# Shaping a minibinder against SdhE

The target is the FAD assembly factor SdhE from Rhodospirillales.

Target sequence: MAESLDIRRKRLKLLSHQRGMLETSLLLRAFAERFLPDLNADGLDRYEAVVDALDNDLMDWIVGKTPPPAHIDPGIIEIIKNIRNET

Starting binder sequence: PTRAERIKARILFGLPIVAEDASPEDYRKLEERAKRIESEEDIKEFFEFLASILGEEEALLFYEFVSN

This is the structural model for those sequences.
Amino acid sequence: MAESLDIRRKRLKLLSHQRGMLETSLLLRAFAERFLPDLNADGLDRYEAVVDALDNDLMDWIVGKTPPPAHIDPGIIEIIKNIRNET
Amino acid sequence: PTRAERIKARILFGLPIVAEDASPEDYRKLEERAKRIESEEDIKEFFEFLASILGEEEALLFYEFVSN
């Protein structure tokens, strides 16, 4: 664990904005702008797992086509669903 | 509106910053560099590469956004 939490937040913020699919980029950017500054190390672990997901898998979870697997925090997915419904 | 103003608006509206201004290959290179960030030097190198694609002013605006 050579990375500081500050550097880790910056990296995850960058990765939230730099996705190949427009919709996932918009949703993760919105999540990151609101919640990323306040996540502790455990929260960053949980969010990084979401950021590491393939765009198609992420969208399947968000639209409710498939449930997120055990390593994906369903709380984060529910927040993203709420963001999507608001926009 | 200037290019910098368009980038700032994209930041404010939650739009992808480089989706329209970079090739798919440049976009993938940015993502690969971002995934390997572990230090302040890596962040600086990322934004130097971003500046080569977008311009120094636009990269600085995004850097300031990410750093806040």

All structures here are predicted, and each verdict on binding is computed from them rather than measured.

## The first loop and the surrounding helices

Is R to P at position 10, with L to H at position 15, an upgrade over the starting binder? Neither original residue keeps a steady hold on the target.

Prediction: No, it is a sideways move. Binder H15 settles against target L22 and P10 makes no lasting contact, while binder I43 loses target I7. Gain and loss may cancel. The starting sequence remains the working design, which changes only when a variant improves on it.

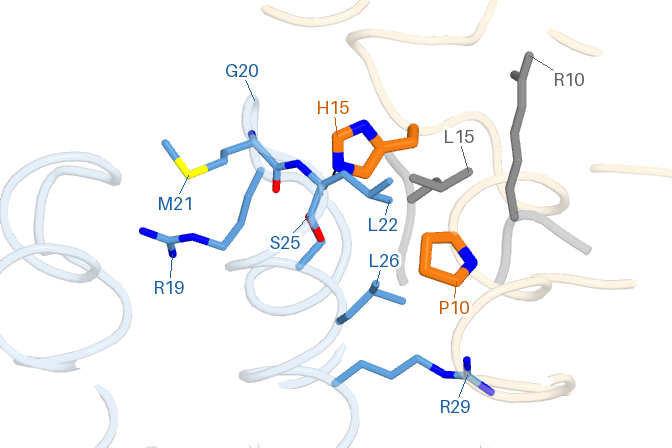
L to H at position 15 and R to P at position 10 near target L22, S25 and L26, with old side chains gray, new ones orange and target residues blue. Here and below, any dashes link polar atoms that lie close in one sampled model; some don't hold up in repeat predictions, and the text doesn't count them.

Does A to E at position 34, with S to D at position 67, impair binding? Binder A34 rests on target L15 from helix 2, and S67 grazes target K10 from helix 4.

Prediction: Yes, binding is impaired, and no reliable arrangement of the complex emerges. A charged glutamate may fit poorly against leucine, though either swap could be responsible.

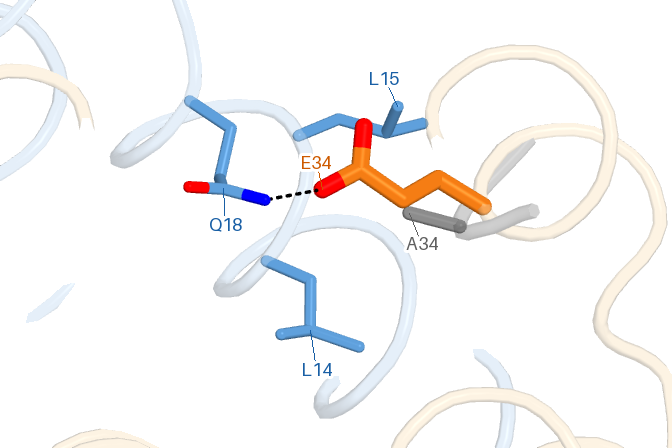
A to E at position 34, beside target L14, L15 and Q18.

If V to T at position 18 and F to L at position 65 went into the binder, would the complex be more or less stable? Loop residue V18 brushes target Q18. F65, in helix 4, lies against target K13 and H17 and forms a backbone hydrogen bond to that lysine.

Prediction: About equally stable. Binder T18 has no regular partner, and L65 only skims target K13, H17 and R29. The contacts do not explain why this looser fit is tolerated.

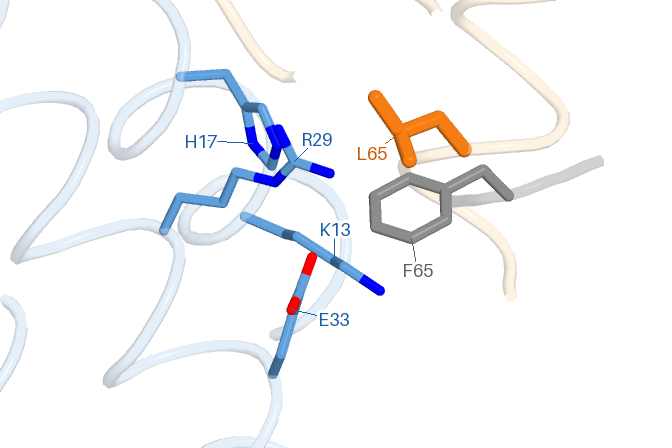
F to L at position 65, with target K13, H17, R29 and E33.

What consequence does F to L at position 65 have when paired with P to N at position 16? Binder F65 leans on target K13 and H17, while P16 sits in a loop without a steady partner.

Prediction: None; binding is essentially unchanged. The binder docks differently, placing L65 against target L14 and L15, and N16 stays free. Similar outcomes can therefore conceal different interfaces.

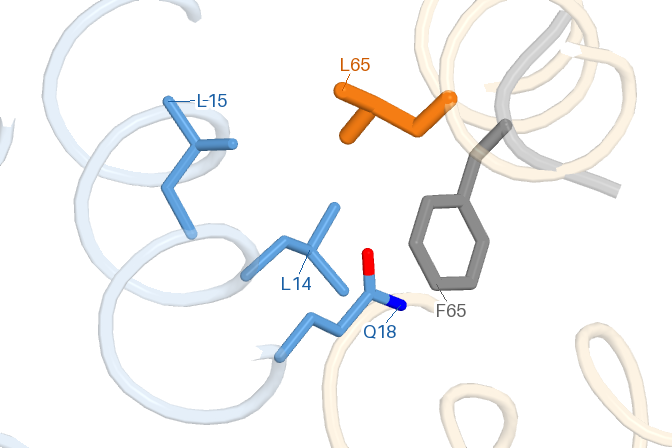
F to L at position 65 near target L14, L15 and Q18, with the old binder superimposed.

Hypothetically, would L to Q at position 30, again with F to L at position 65, make binding worse or better? Binder L30, in helix 2, has no lasting target contact, whereas F65 meets target K13 and H17.

Prediction: Worse, with no dependable docking. Since leucine at 65 is tolerated in other pairings, suspicion falls on the glutamine, which might disturb the binder's own hydrophobic packing.

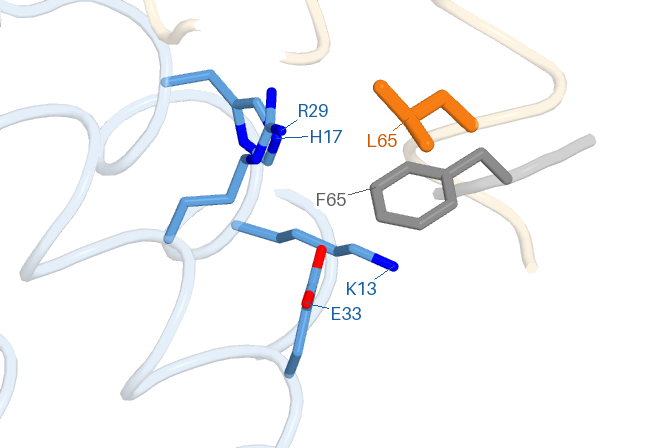
F to L at position 65, alongside target K13, H17, R29 and E33.

## Helices 2 and 4

What happens to binding with E to S at position 31 and S to D at position 67? Binder E31 lightly touches target L15 and Q18, and S67 just reaches target K10.

Prediction: It likely stays put. Binder S31 keeps the same faint contacts, D67 forms a salt bridge with target K10, and F65 gains target R29, all without net benefit. Because aspartate is tolerated here, glutamate at 34 becomes the likelier cause of the earlier setback.

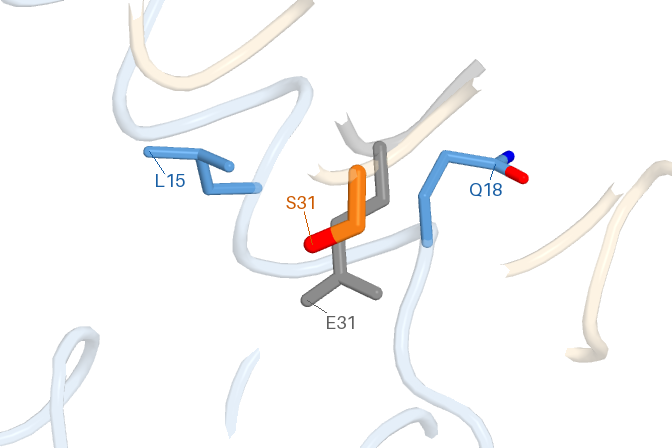
E to S at position 31, beside target L15 and Q18.

Is L to M at position 12, with Y to T at position 27, an upgrade over the working design? Binder L12, in helix 1, grazes target R29. Y27, in helix 2, hydrogen-bonds to the backbone of target Q18, R19 and G20 and rests against Q18 and R19.

Prediction: No, it is a sideways move. Binder M12 still grazes target R29, T27 lets go of the target loop, and F65 picks up target R29. The tyrosine's contacts appear dispensable in this setting.

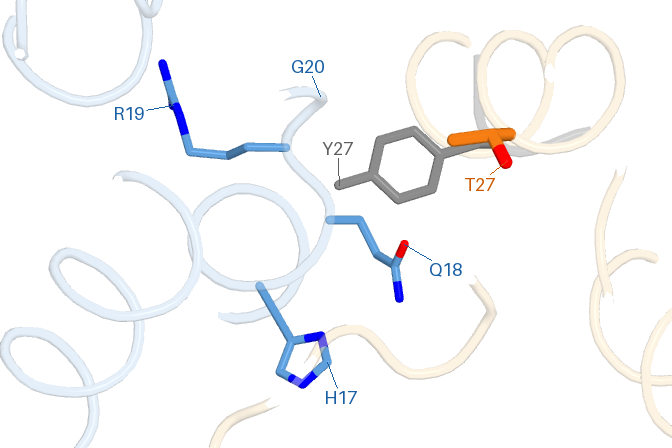
Y to T at position 27, with target H17, Q18, R19 and G20.

Does F to Y at position 65, with S to N at position 67, impair binding? Binder F65 lies on target K13 and H17, and S67 is at the edge of target K10.

Prediction: No, it improves binding, and this variant becomes the working design. Binder Y65 keeps the ring's packing and the backbone bond while adding hydrogen bonds to target H17 and E33. N67 both presses against target K10 and hydrogen-bonds to it. Neutral polar groups plausibly suit this charged surface, though the credit cannot be divided between the swaps.

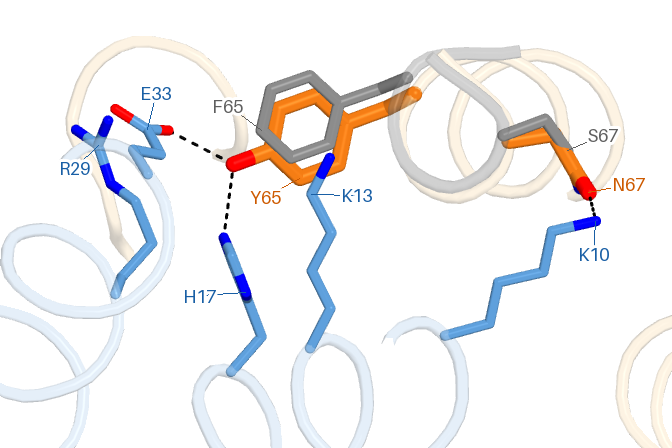
F to Y at position 65 and S to N at position 67, with target K10, K13, H17 and E33.

## Along the target's R11 to H17 stretch

Would F to E at position 13 and I to Q at position 37 leave the complex more or less stable? Binder F13, in helix 1, brushes target L26. Loop residue I37 lies along target R11 and forms a backbone hydrogen bond to it.

Prediction: Much less stable, with no trustworthy placement of the binder. Both swaps replace hydrophobic side chains with polar ones, which might loosen the fold or the packing against the arginine's carbon chain.

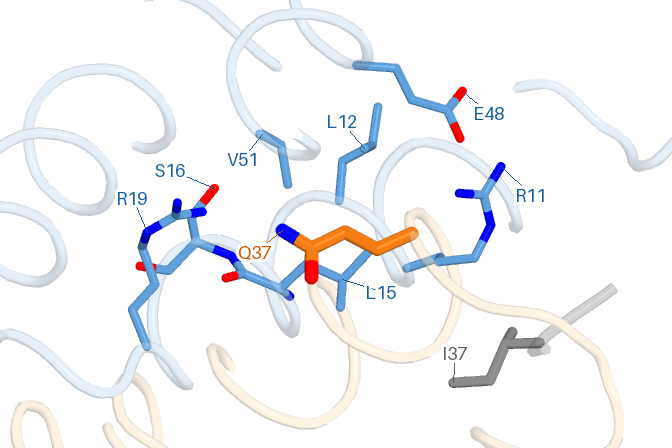
I to Q at position 37, overlaid on the earlier complex near target R11, L12 and L15.

What consequence do L to M at position 15 and F to H at position 62 have? Binder L15 skims target L22 and L26, while F62, in helix 4, sits against target L14 and H17.

Prediction: Binding becomes far weaker, and the docking is uncertain. Histidine may be too polar a neighbor for target L14, although the methionine cannot be cleared of blame.

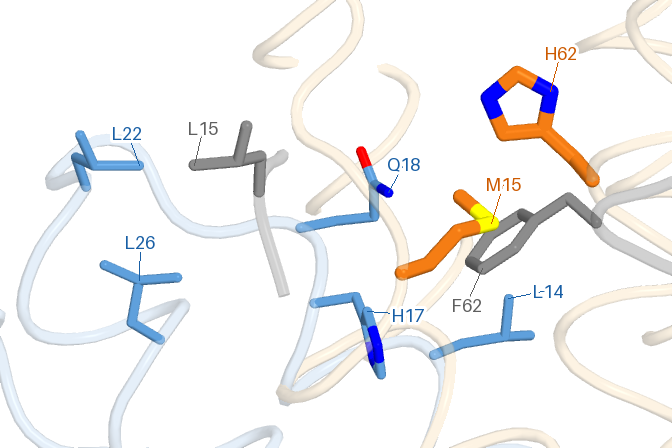
F to H at position 62 and L to M at position 15, overlaid near target L14, H17, L22 and L26.

Would L to F at position 15, with K to M at position 35, make binding worse or better? Binder L15 has only glancing contact with target L22 and L26, and K35, in helix 2, rests on the target's L15.

Prediction: Worse. The binder shifts to another orientation, where neither F15 nor M35 holds the target. Extra hydrophobic surface seems of little use without a place to fit it.

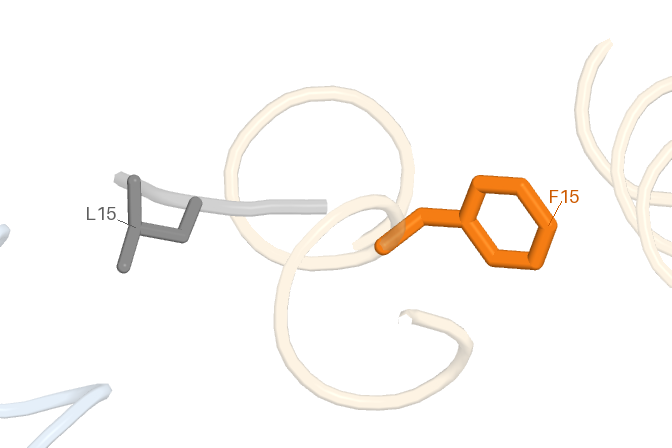
L to F at position 15, with no target residue close enough to draw.

What happens to binding with E to H at position 31 and Y to R at position 65? Binder E31 brushes target L15 and Q18. Y65 lies against target K13 and H17 and hydrogen-bonds to both, as well as to target E33.

Prediction: It likely stays put. Binder H31 keeps the light contacts, while R65 forms a salt bridge with target E33 but approaches the positive target R29. Binder V66 moves from target K10 to K13, and N67 loses its hydrogen bond. The new attraction may merely offset the repulsion and lost contacts.

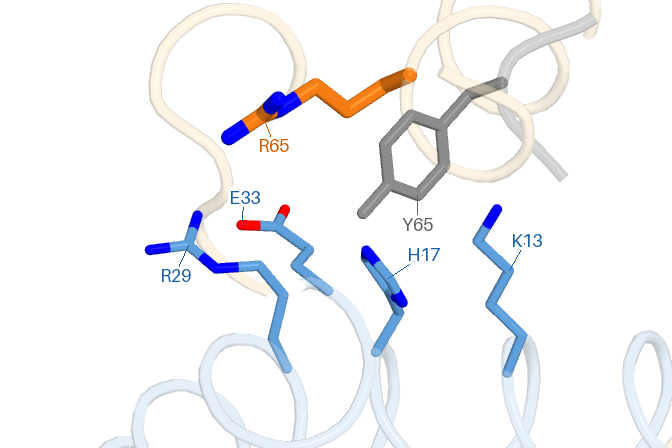
Y to R at position 65, among target K13, H17, R29 and E33.

Is R to K at position 28, with F to L at position 62, an upgrade? Binder R28, in helix 2, has no regular target partner, and F62 meets target L14 and H17.

Prediction: Yes, a large upgrade in binding, and both swaps enter the working design. Binder K28 stays free and L62 keeps the same partners, while target L14 trades packing with binder F47 for packing with A34. A smaller hydrophobic side chain may let the helices seat better, though a contribution from K28 is not excluded.

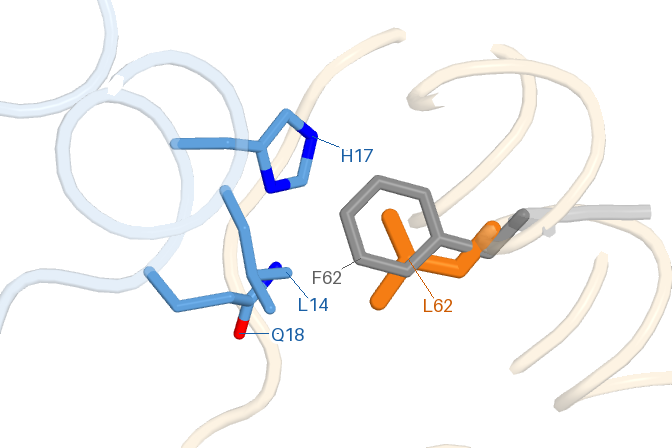
F to L at position 62, beside target L14, H17 and Q18.

## The end of helix 1 and the patch around target L14

Does I to P at position 11, with G to R at position 14, impair binding? Binder I11 now has no steady target contact, and loop residue G14 lightly touches target H17, L26 and R29.

Prediction: Yes, binding is impaired. Neither new residue engages the target. Proline could disrupt helix 1, or arginine could crowd a turn suited to glycine.

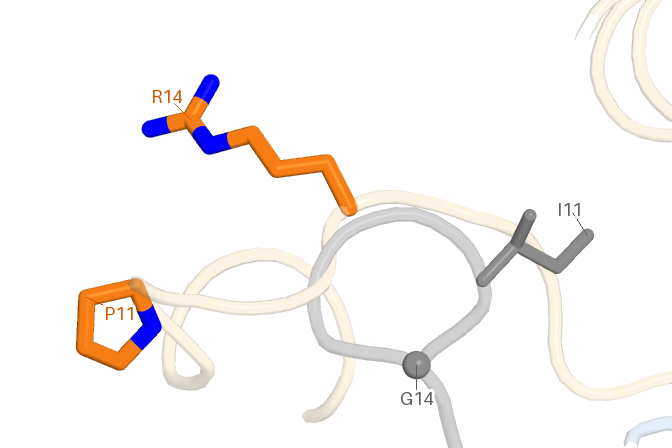
G to R at position 14 and I to P at position 11, with no target residue near enough to show.

With Y to L at position 27 and F to M at position 47, would the complex be more or less stable? Binder Y27 now only skims target Q18, R19 and G20, and F47, in helix 3, grazes target L14.

Prediction: Much less stable. Binder L27 leaves the target loop, and M47 presses onto target L14 as A34 loses it. Methionine may disturb the seating there. Threonine's earlier tolerance at 27 fits that reading, but comes from a different background.

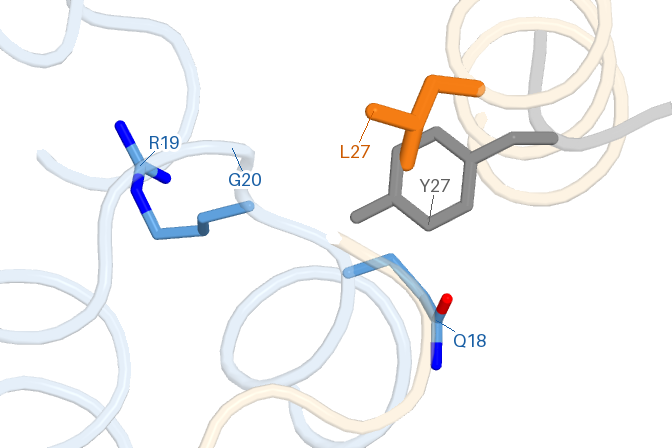
Y to L at position 27, with target Q18, R19 and G20.

What consequence do F to N at position 13 and V to T at position 18 have? Binder F13 now just reaches target R29, and V18 has no lasting partner.

Prediction: Binding becomes stronger, and the working design takes both swaps. Neither N13 nor T18 steadily touches the target, so their contacts do not explain the gain. An indirect effect on the shape of the binder's first loop is possible.

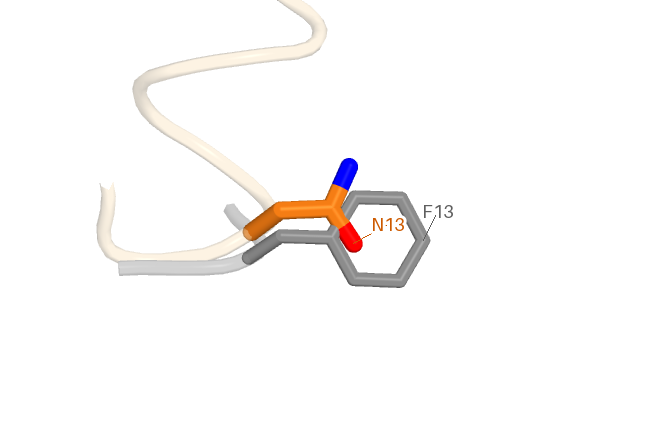
F to N at position 13, with no target residue within drawing distance.

Hypothetically, would S to L at position 39 and F to Y at position 46 make binding worse or better? Binder S39 brushes target I7 from a loop, and F46 rests on target L14 from helix 3.

Prediction: Far worse, with no convincing bound arrangement. Tyrosine's hydroxyl finds polar partners at position 65, but here it may be buried against leucine without one. The loop swap could also contribute.

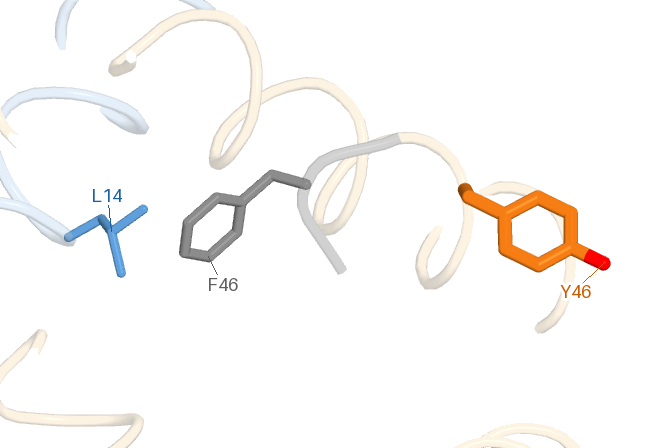
F to Y at position 46, overlaid on the earlier complex beside target L14.

What happens to binding with G to I at position 14 and L to F at position 62? Binder G14 sits at the fringe of target H17, L26 and R29, and L62 leans on target H17.

Prediction: It likely goes down sharply, and the binder finds no assured position. Both swaps add bulk near target H17, so crowding is plausible. That agrees with earlier variants at these positions without isolating either swap.

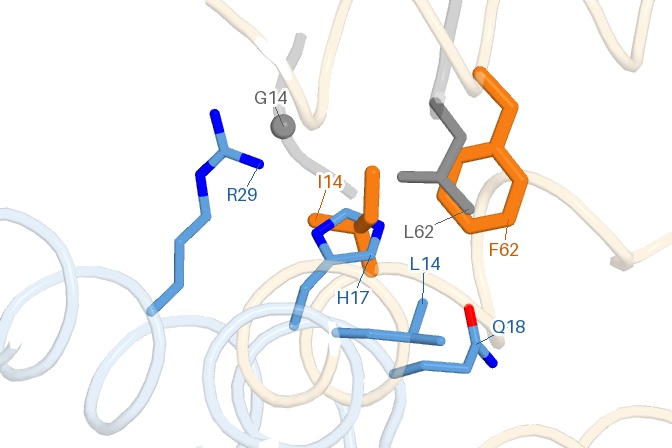
G to I at position 14 and L to F at position 62, overlaid near target L14, H17, Q18 and R29.

Is L to A at position 15, with A to G at position 34, an upgrade? Binder L15 now forms a backbone hydrogen bond to target H17, and A34 nestles against target L14.

Prediction: No, it is a downgrade. Binder A15 keeps the backbone bond, but G34 only grazes target R11, L14 and L15. Binder P16 and L62 gain packing on target R19 and L14, respectively. Meanwhile, Y27 loses its bond to target Q18, I43 its packing on target I7, and Y65 its packing on target H17. Trimming these side chains may loosen the fit, and glycine may also soften helix 2.

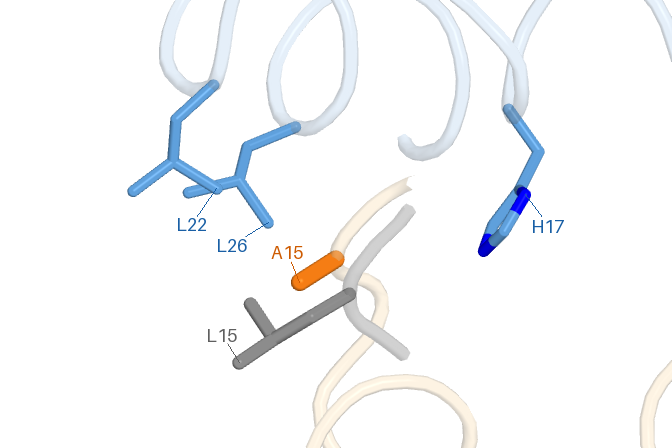
L to A at position 15, with target H17, L22 and L26.

## The whole interface

The best design carries F to N at position 13, V to T at 18, R to K at 28, F to L at 62, F to Y at 65 and S to N at 67. It is predicted to bind far better than the start, with a confidently modelled interface.

Final binder sequence: PTRAERIKARILNGLPITAEDASPEDYKKLEERAKRIESEEDIKEFFEFLASILGEEEALLLYEYVNN

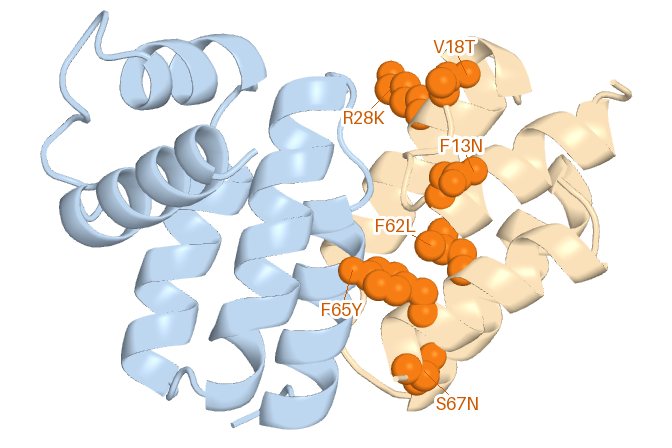
The final complex, with the target pale blue, the binder pale orange and side chains that differ from the start as orange spheres.

The predictions favor a closely fitted hydrophobic center. Binder A34, F46 and V66 surround target L14, I43 meets target I7 and K10, and I37 lies along target R11. At binder position 62, beside target H17, variants with leucine fare better than those with an aromatic ring.

Around that center, they favor polar side chains with partners in reach. Binder Y65 offers a ring to target K13, H17 and R29 and a hydrogen bond to target E33, while binder N67 and the acidic E40 engage target K10. The binder's first loop bonds through the backbone of L15 and I17 to target H17 and Q18, and lays P16 against target Q18, L22 and S25. Binder Y27 also hydrogen-bonds to target Q18.

Because the swaps come in pairs, the warnings are inferences. The predictions favor keeping glycine at binder position 14 and alanine at 34, and avoiding added polarity at 30, 37, 46 and 62. They also discourage replacing Y27 and F47 together, and variants with a new salt bridge at 65 or 67 show no predicted gain in binding.